User: Here is a nanobody designed against a phosphate ABC transporter substrate-binding protein from Holophagaceae. How does it sit on the target?

Target: MTPRSLAAMAASLLIGIMNAHAQMVVIVSAKNPISKLAPDQITPIFLGQSLTFYHGGKAEPLDLAEGSPLRDEFYRQVAGKNAAQLKAHWARQTFSGKGQPPKALSSSEEVVKTVAENPKYIGYVNKAAVNATVKVVFGP

Starting nanobody: QLQLVESGGGLVQAGGSMRLSCAASRNIADLIMGWHRQAPGKQRELVAKILDDLTAYADSVKGRFTISRDNTKNTVYLQMNSLKVEDTAVYYCAAKDVPRRVYYWGQGTQVTVSS

Folding the sequences together gives this model.
Amino acid sequence: MTPRSLAAMAASLLIGIMNAHAQMVVIVSAKNPISKLAPDQITPIFLGQSLTFYHGGKAEPLDLAEGSPLRDEFYRQVAGKNAAQLKAHWARQTFSGKGQPPKALSSSEEVVKTVAENPKYIGYVNKAAVNATVKVVFGP
Amino acid sequence: QLQLVESGGGLVQAGGSMRLSCAASRNIADLIMGWHRQAPGKQRELVAKILDDLTAYADSVKGRFTISRDNTKNTVYLQMNSLKVEDTAVYYCAAKDVPRRVYYWGQGTQVTVSS
Repeated sequence: MTPRSLAAMAASLLIGIMNAHAQMVVIVSAKNPISKLAPDQITPIFLGQSLTFYHGGKAEPLDLAEGSPLRDEFYRQVAGKNAAQLKAHWARQTFSGKGQPPKALSSSEEVVKTVAENPKYIGYVNKAAVNATVKVVFGP
Repeated sequence: QLQLVESGGGLVQAGGSMRLSCAASRNIADLIMGWHRQAPGKQRELVAKILDDLTAYADSVKGRFTISRDNTKNTVYLQMNSLKVEDTAVYYCAAKDVPRRVYYWGQGTQVTVSS
């Protein structure tokens, strides 16, 4: 019965190492019937190429501000665009009158609160900010 | 944040030419730059805009006005040829920062075309 304390210490160290970094997830309202989305279903919404989810409901994307590392990770993973490419995309769309970038919010917590209000919203957040009012449709 | 200063306005006879300049306090390479004008008693209207090599003009100035930019000098120009009395207005330089949904405006320069 004496070796149990050594095993508990080893397990604690492994858990600590595994939790080293934040992870990006895409969320919708818990009231939204969609359970999963692929990058090719998310990308058109965030680039202004679709106004709806693939099953027809209105989709309104929410962004984080330029310079946010989480924003850069989202667009890299989902759309394959870096910050400069994204900026050029929206400048061209705005110049030709074809749309504006999504509204930018200040934090993952603000995105969660806003997404929870209406099934039309879709956003990306740090996984740590997720609560029961929203659900993850893409990411770990 | 961004300041825009217009110059080059003044009095010119109909049929004449004039060049306006707009100096920006910072880099303008990724901004939509433009010229707007407001005649007495009228709403401000777009005259011309530029992004990289893309240009667009109001119908009333097509073929007479040319917008250009020099990014190394952070400056935008409006060449106005074949001027008409109806081109009389205060001309404003504008910049749009698309990600932030923000416009920046200069204080304007008066252009007066006499007959």

Expert: It sits against a helical stretch of the target and the neighbouring loops. Numbering runs sequentially along each chain, without an antibody scheme. Target F95 is surrounded by binder I32 from CDR1 and K49, L51, L54 and A56 from CDR2. In CDR3, binder V98 rests against target W90, A91, T94 and P101. Salt bridges join binder D30 to target K87 and binder R100 to target E66.

The structures and the changes in binding all come from a computer model's assessment of predicted interfaces, not from measurement.

User: Call the best design so far the parent. What does the first step, I50L with T55W, do?

Expert: The variant is expected to be a weaker binder. Both original CDR2 residues only graze target F95, and the variant has no reliable pose, so contacts do not explain the loss. The starting design remains the parent.

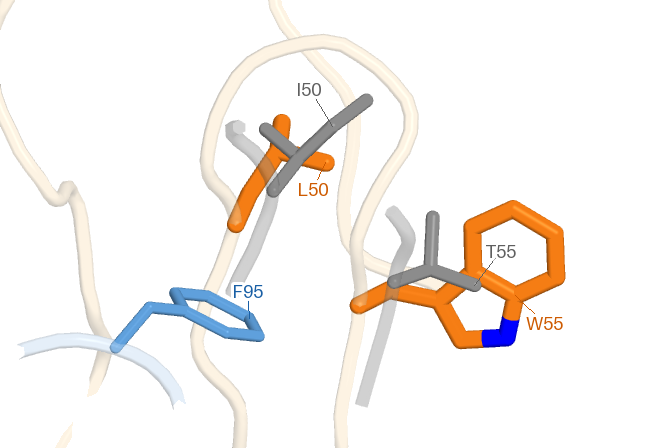
Binder I50L and T55W beside target F95, with old side chains gray, new ones orange and target residues blue. Here and below, any dashes link polar atoms that lie close in one sampled model; only those that persist from model to model count as bonds in the text.

User: What about L51I with T55I?

Expert: This pair is predicted to destabilize the complex and is dropped. Binder L51 lies against target A91, R92 and F95. Isoleucine is similarly hydrophobic but branches closer to the backbone, so it may fit less well. The new contacts are uncertain, and T55I could contribute.

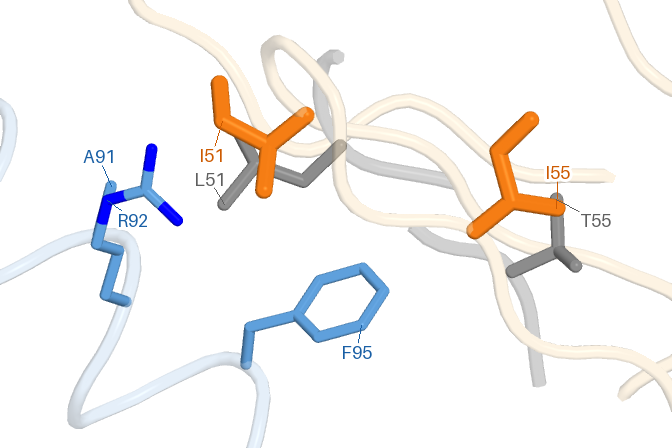
Binder L51I and T55I with target A91, R92 and F95.

User: And L51I paired with K49R?

Expert: A much weaker binder is expected, so the parent stays. Binder K49 leans on target F95 and hydrogen-bonds to its backbone. Arginine keeps the charge, but its broad, flat tip may not suit that geometry. Without a dependable pose, this is only an inference.

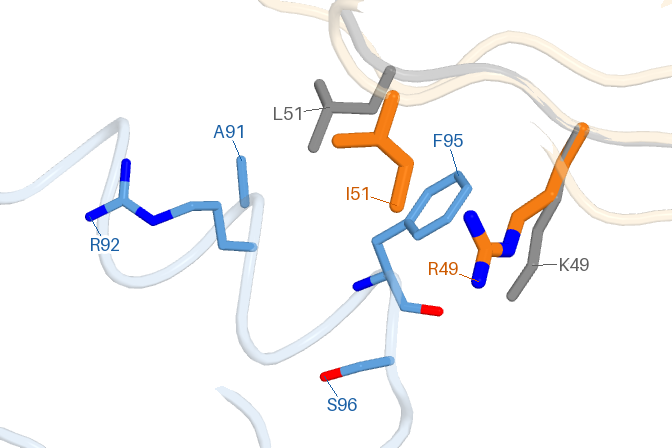
Binder K49R and L51I, laid onto the parent's pose, near target A91, R92, F95 and S96.

User: What happens with D30Y and V98Q?

Expert: They are predicted to destabilize the complex greatly, and neither is kept. The variant cannot be placed with confidence. Tyrosine lacks the charge that pairs binder D30 with target K87, while glutamine brings a polar amide to the largely hydrophobic patch around target W90. Either could be costly.

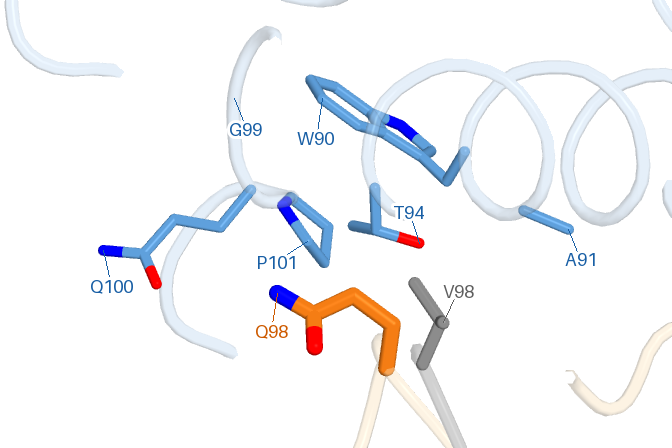
Binder V98Q among target W90, A91, T94 and P101.

User: How about D30N with K49Y?

Expert: This variant is expected to be a far weaker binder and is set aside. Its pose is unresolved. Asparagine keeps the size of binder D30 but cannot form its salt bridge, and tyrosine replaces the flexible lysine that reaches the backbone of target F95. Both interactions may be lost.

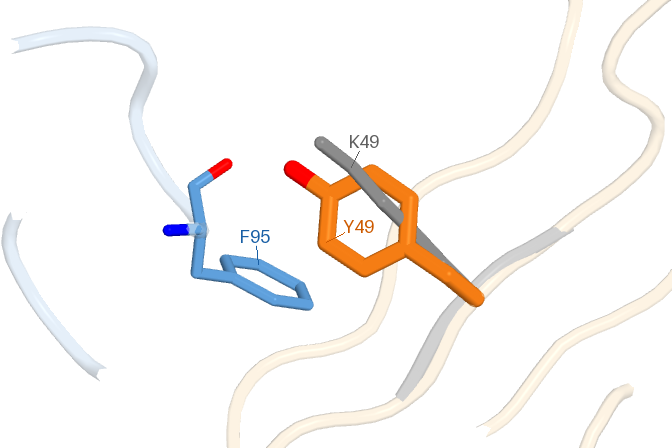
Binder K49Y, laid onto the parent's pose, beside target F95.

User: What if D30Y comes with I32V?

Expert: The prediction is a strongly destabilized complex, leaving the parent unchanged. Besides removing the charge facing target K87, this step shortens binder I32, which touches target T94 and F95. Valine might leave a gap, though no trustworthy pose shows it.

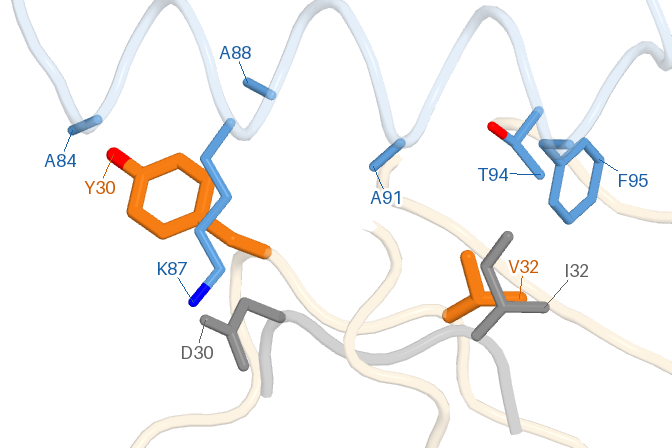
Binder D30Y and I32V with target K87, A91, T94 and F95.

User: And L51Q with R101L?

Expert: These are expected to make a much weaker binder, so both are discarded. Glutamine puts a polar group in the binder's hydrophobic cluster around target F95. In CDR3, binder R101 touches target Q100 and hydrogen-bonds to the backbone of target P101, which a leucine side chain cannot do. Both effects are plausible, but the variant's placement is uncertain.

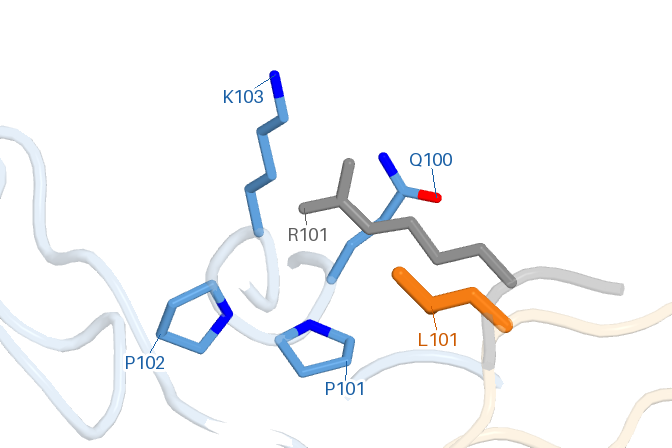
Binder R101L, laid onto the parent's pose, by target Q100, P101, P102 and K103.

User: How do A56V and R101K fare?

Expert: They are predicted to destabilize the complex severely and are not retained. No clear pose emerges. Valine may crowd target F95 where alanine fits, and lysine, though still positive, may not reproduce arginine's hydrogen bonding to the target loop.

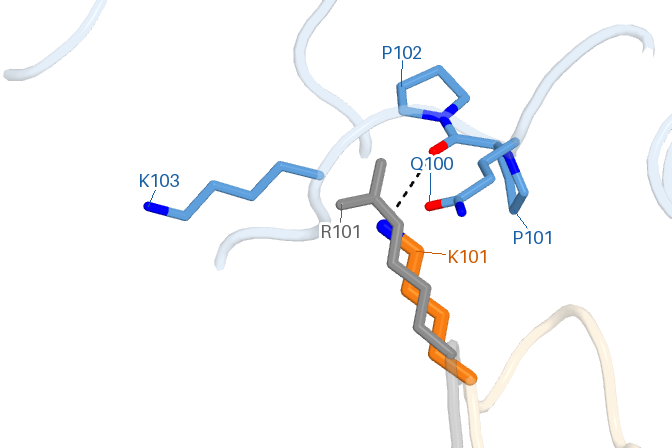
Binder R101K alongside the target loop from Q100 to K103.

User: What about D30K with K96L?

Expert: The result is expected to be a weaker binder, and the parent stands. D30K reverses the charge facing target K87, probably turning attraction into repulsion. K96L changes a CDR3 residue that rests on target T94. The new contacts cannot be read reliably, nor the two effects separated.

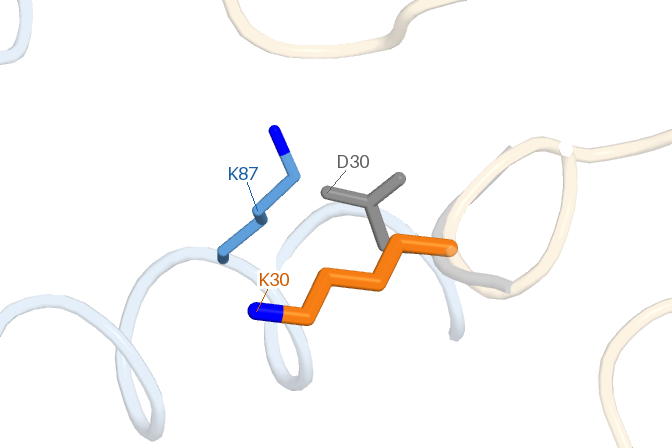
Binder D30K next to target K87.

User: What do L31F and M33G do?

Expert: Together they are predicted to stabilize the complex, and this variant becomes the parent. Neither CDR1 position touches the target consistently, before or after, so contacts do not explain the gain. A larger ring and a flexible glycine on either side of binder I32 might change how the loop settles.

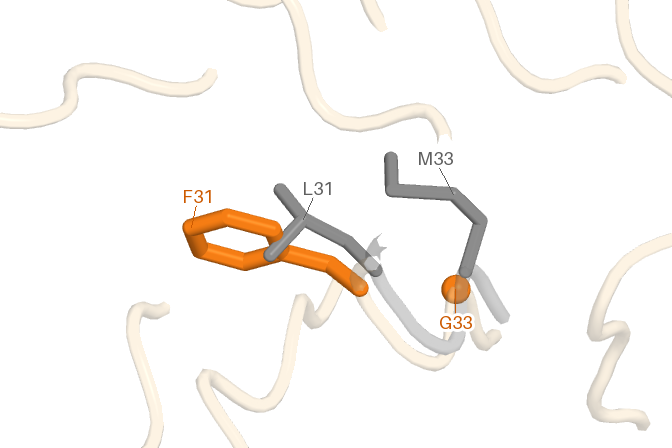
Binder L31F and M33G, with no target residue close enough to draw.

User: On that parent, what about D30G with P99V?

Expert: A weaker binder is expected, so neither carries forward. Glycine gives up the salt bridge to target K87 and only brushes target A91. Valine at binder position 99 touches target E66 and K87, just as proline does. That points toward D30G, although this step does not isolate it.

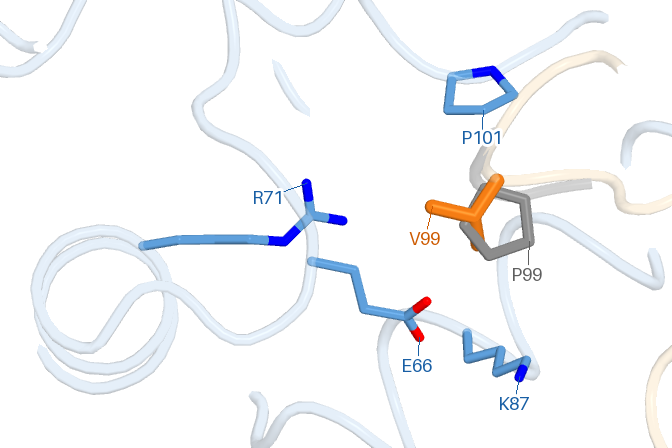
Binder P99V with target E66, R71, K87 and P101.

User: And L54D with V98T?

Expert: The complex is predicted to be greatly destabilized, and the pair is dropped. Aspartate puts a charge where binder L54 meets the ring of target F95. Threonine keeps valine's shape but brings a hydroxyl to the patch by target W90. Burying these polar groups may be costly, though the pose is undetermined.

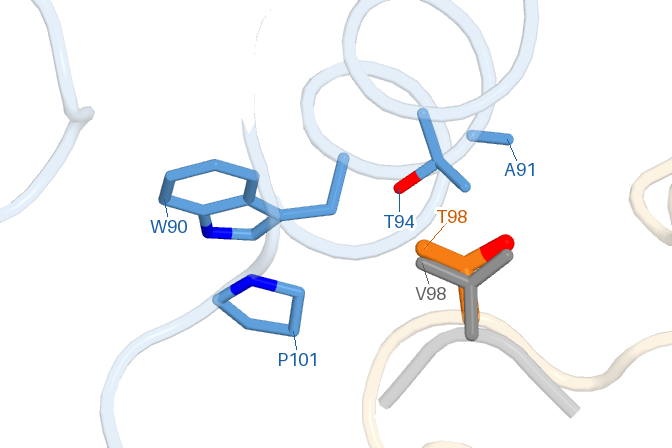
Binder V98T facing target W90, A91, T94 and P101.

User: What about L54F and V98M at those same positions?

Expert: This too is expected to be a far weaker binder, so the parent holds. Again there is no reliable pose. Both new side chains are hydrophobic, so polarity alone cannot explain the losses here. The surfaces around target F95 and W90 may require a particular size and shape as well.

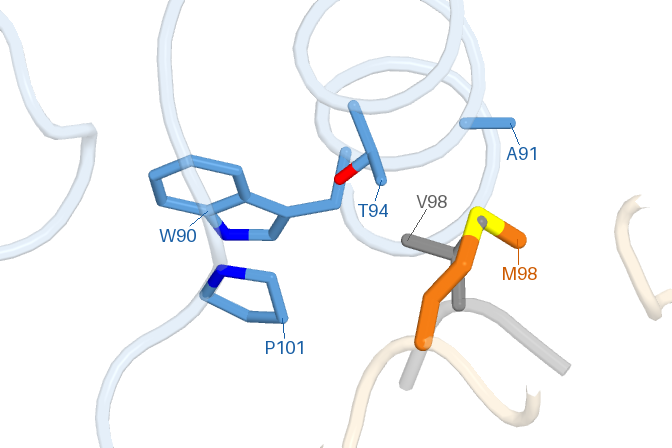
Binder V98M with target W90, A91, T94 and P101.

User: How does K96N with P99D turn out?

Expert: It is expected to be a stronger binder and becomes the parent. Binder D99 keeps proline's contact with target K87 and adds a salt bridge to target R71, which may outweigh its closeness to the negative target E66. The shorter binder N96 now only skims target T94. Nearby, binder R101 loses its contact with target Q100, while binder R100 settles against target E66 and regains the salt bridge seen at the start.

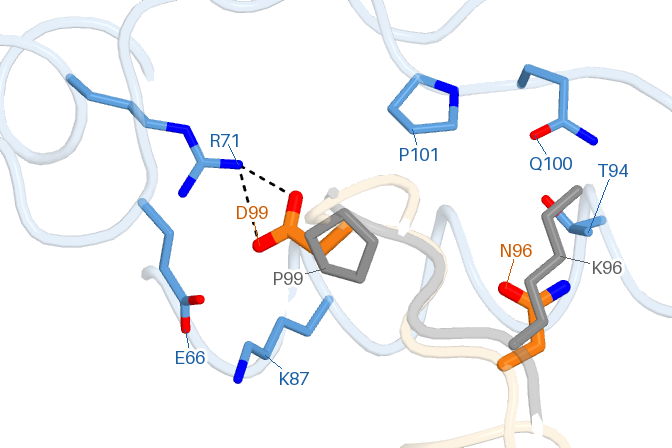
Binder K96N and P99D with target E66, R71, K87 and T94.

User: What happens with R100A and Y103E?

Expert: This pair is predicted to stabilize the complex, and both substitutions are kept. The contacts offer no clear reason. Alanine gives up the salt bridge to target E66 and only grazes target E66 and K87. Binder position 103 has no lasting target contact either way, and binder R101 comes near the similarly charged target R71. A more negative CDR3 might suit target R71 and K87, but that is conjecture.

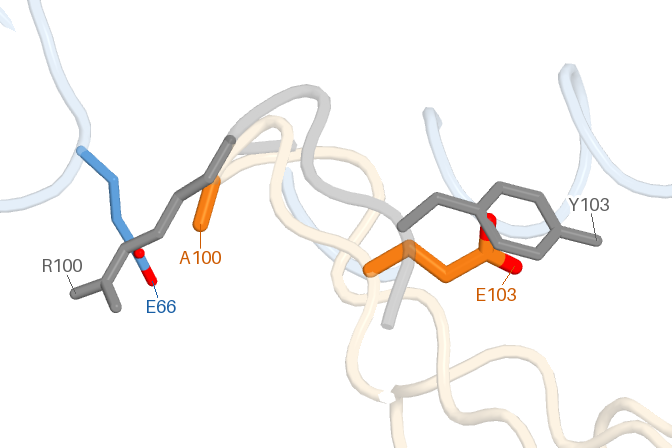
Binder R100A and Y103E with target E66.

User: Which design comes out best overall?

Expert: It carries L31F, M33G, K96N, P99D, R100A and Y103E: QLQLVESGGGLVQAGGSMRLSCAASRNIADFIGGWHRQAPGKQRELVAKILDDLTAYADSVKGRFTISRDNTKNTVYLQMNSLKVEDTAVYYCAANDVDARVEYWGQGTQVTVSS

It is expected to be a much stronger binder than the starting design, with moderate confidence in its predicted interface.

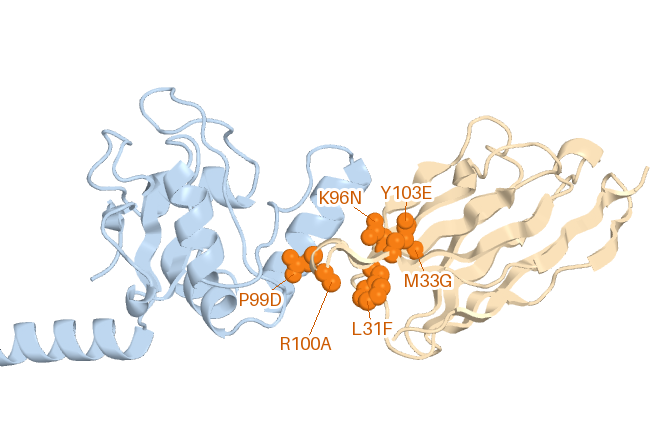
The final complex, with the target pale blue, the binder pale orange and side chains that differ from the start as orange spheres.

User: So what does this target want from a binder?

Expert: The predictions favor closely fitting aliphatic side chains against the helix: binder I32, L51 and L54 around target F95, and a compact V98 by target W90. Binder K49 adds a hydrogen bond to the backbone of target F95.

Around that core, they favor acidic residues facing the target's basic ones. In the best design, binder D52, D97 and D99 pair with target R92, K87 and R71, respectively. Binder D30 still touches target K87, though without its salt bridge. Binder R101 supplies the opposite charge for target D63 and hydrogen-bonds to the backbone of target P102.

Because the substitutions come in pairs, lessons about single positions are tentative. Still, the predictions argue against replacing binder D30, adding polarity or bulk to the core, or assuming that lysine and arginine are interchangeable at binder positions 49 and 101. They favor keeping that core intact while varying the CDR1 residues beside it and the charges along CDR3.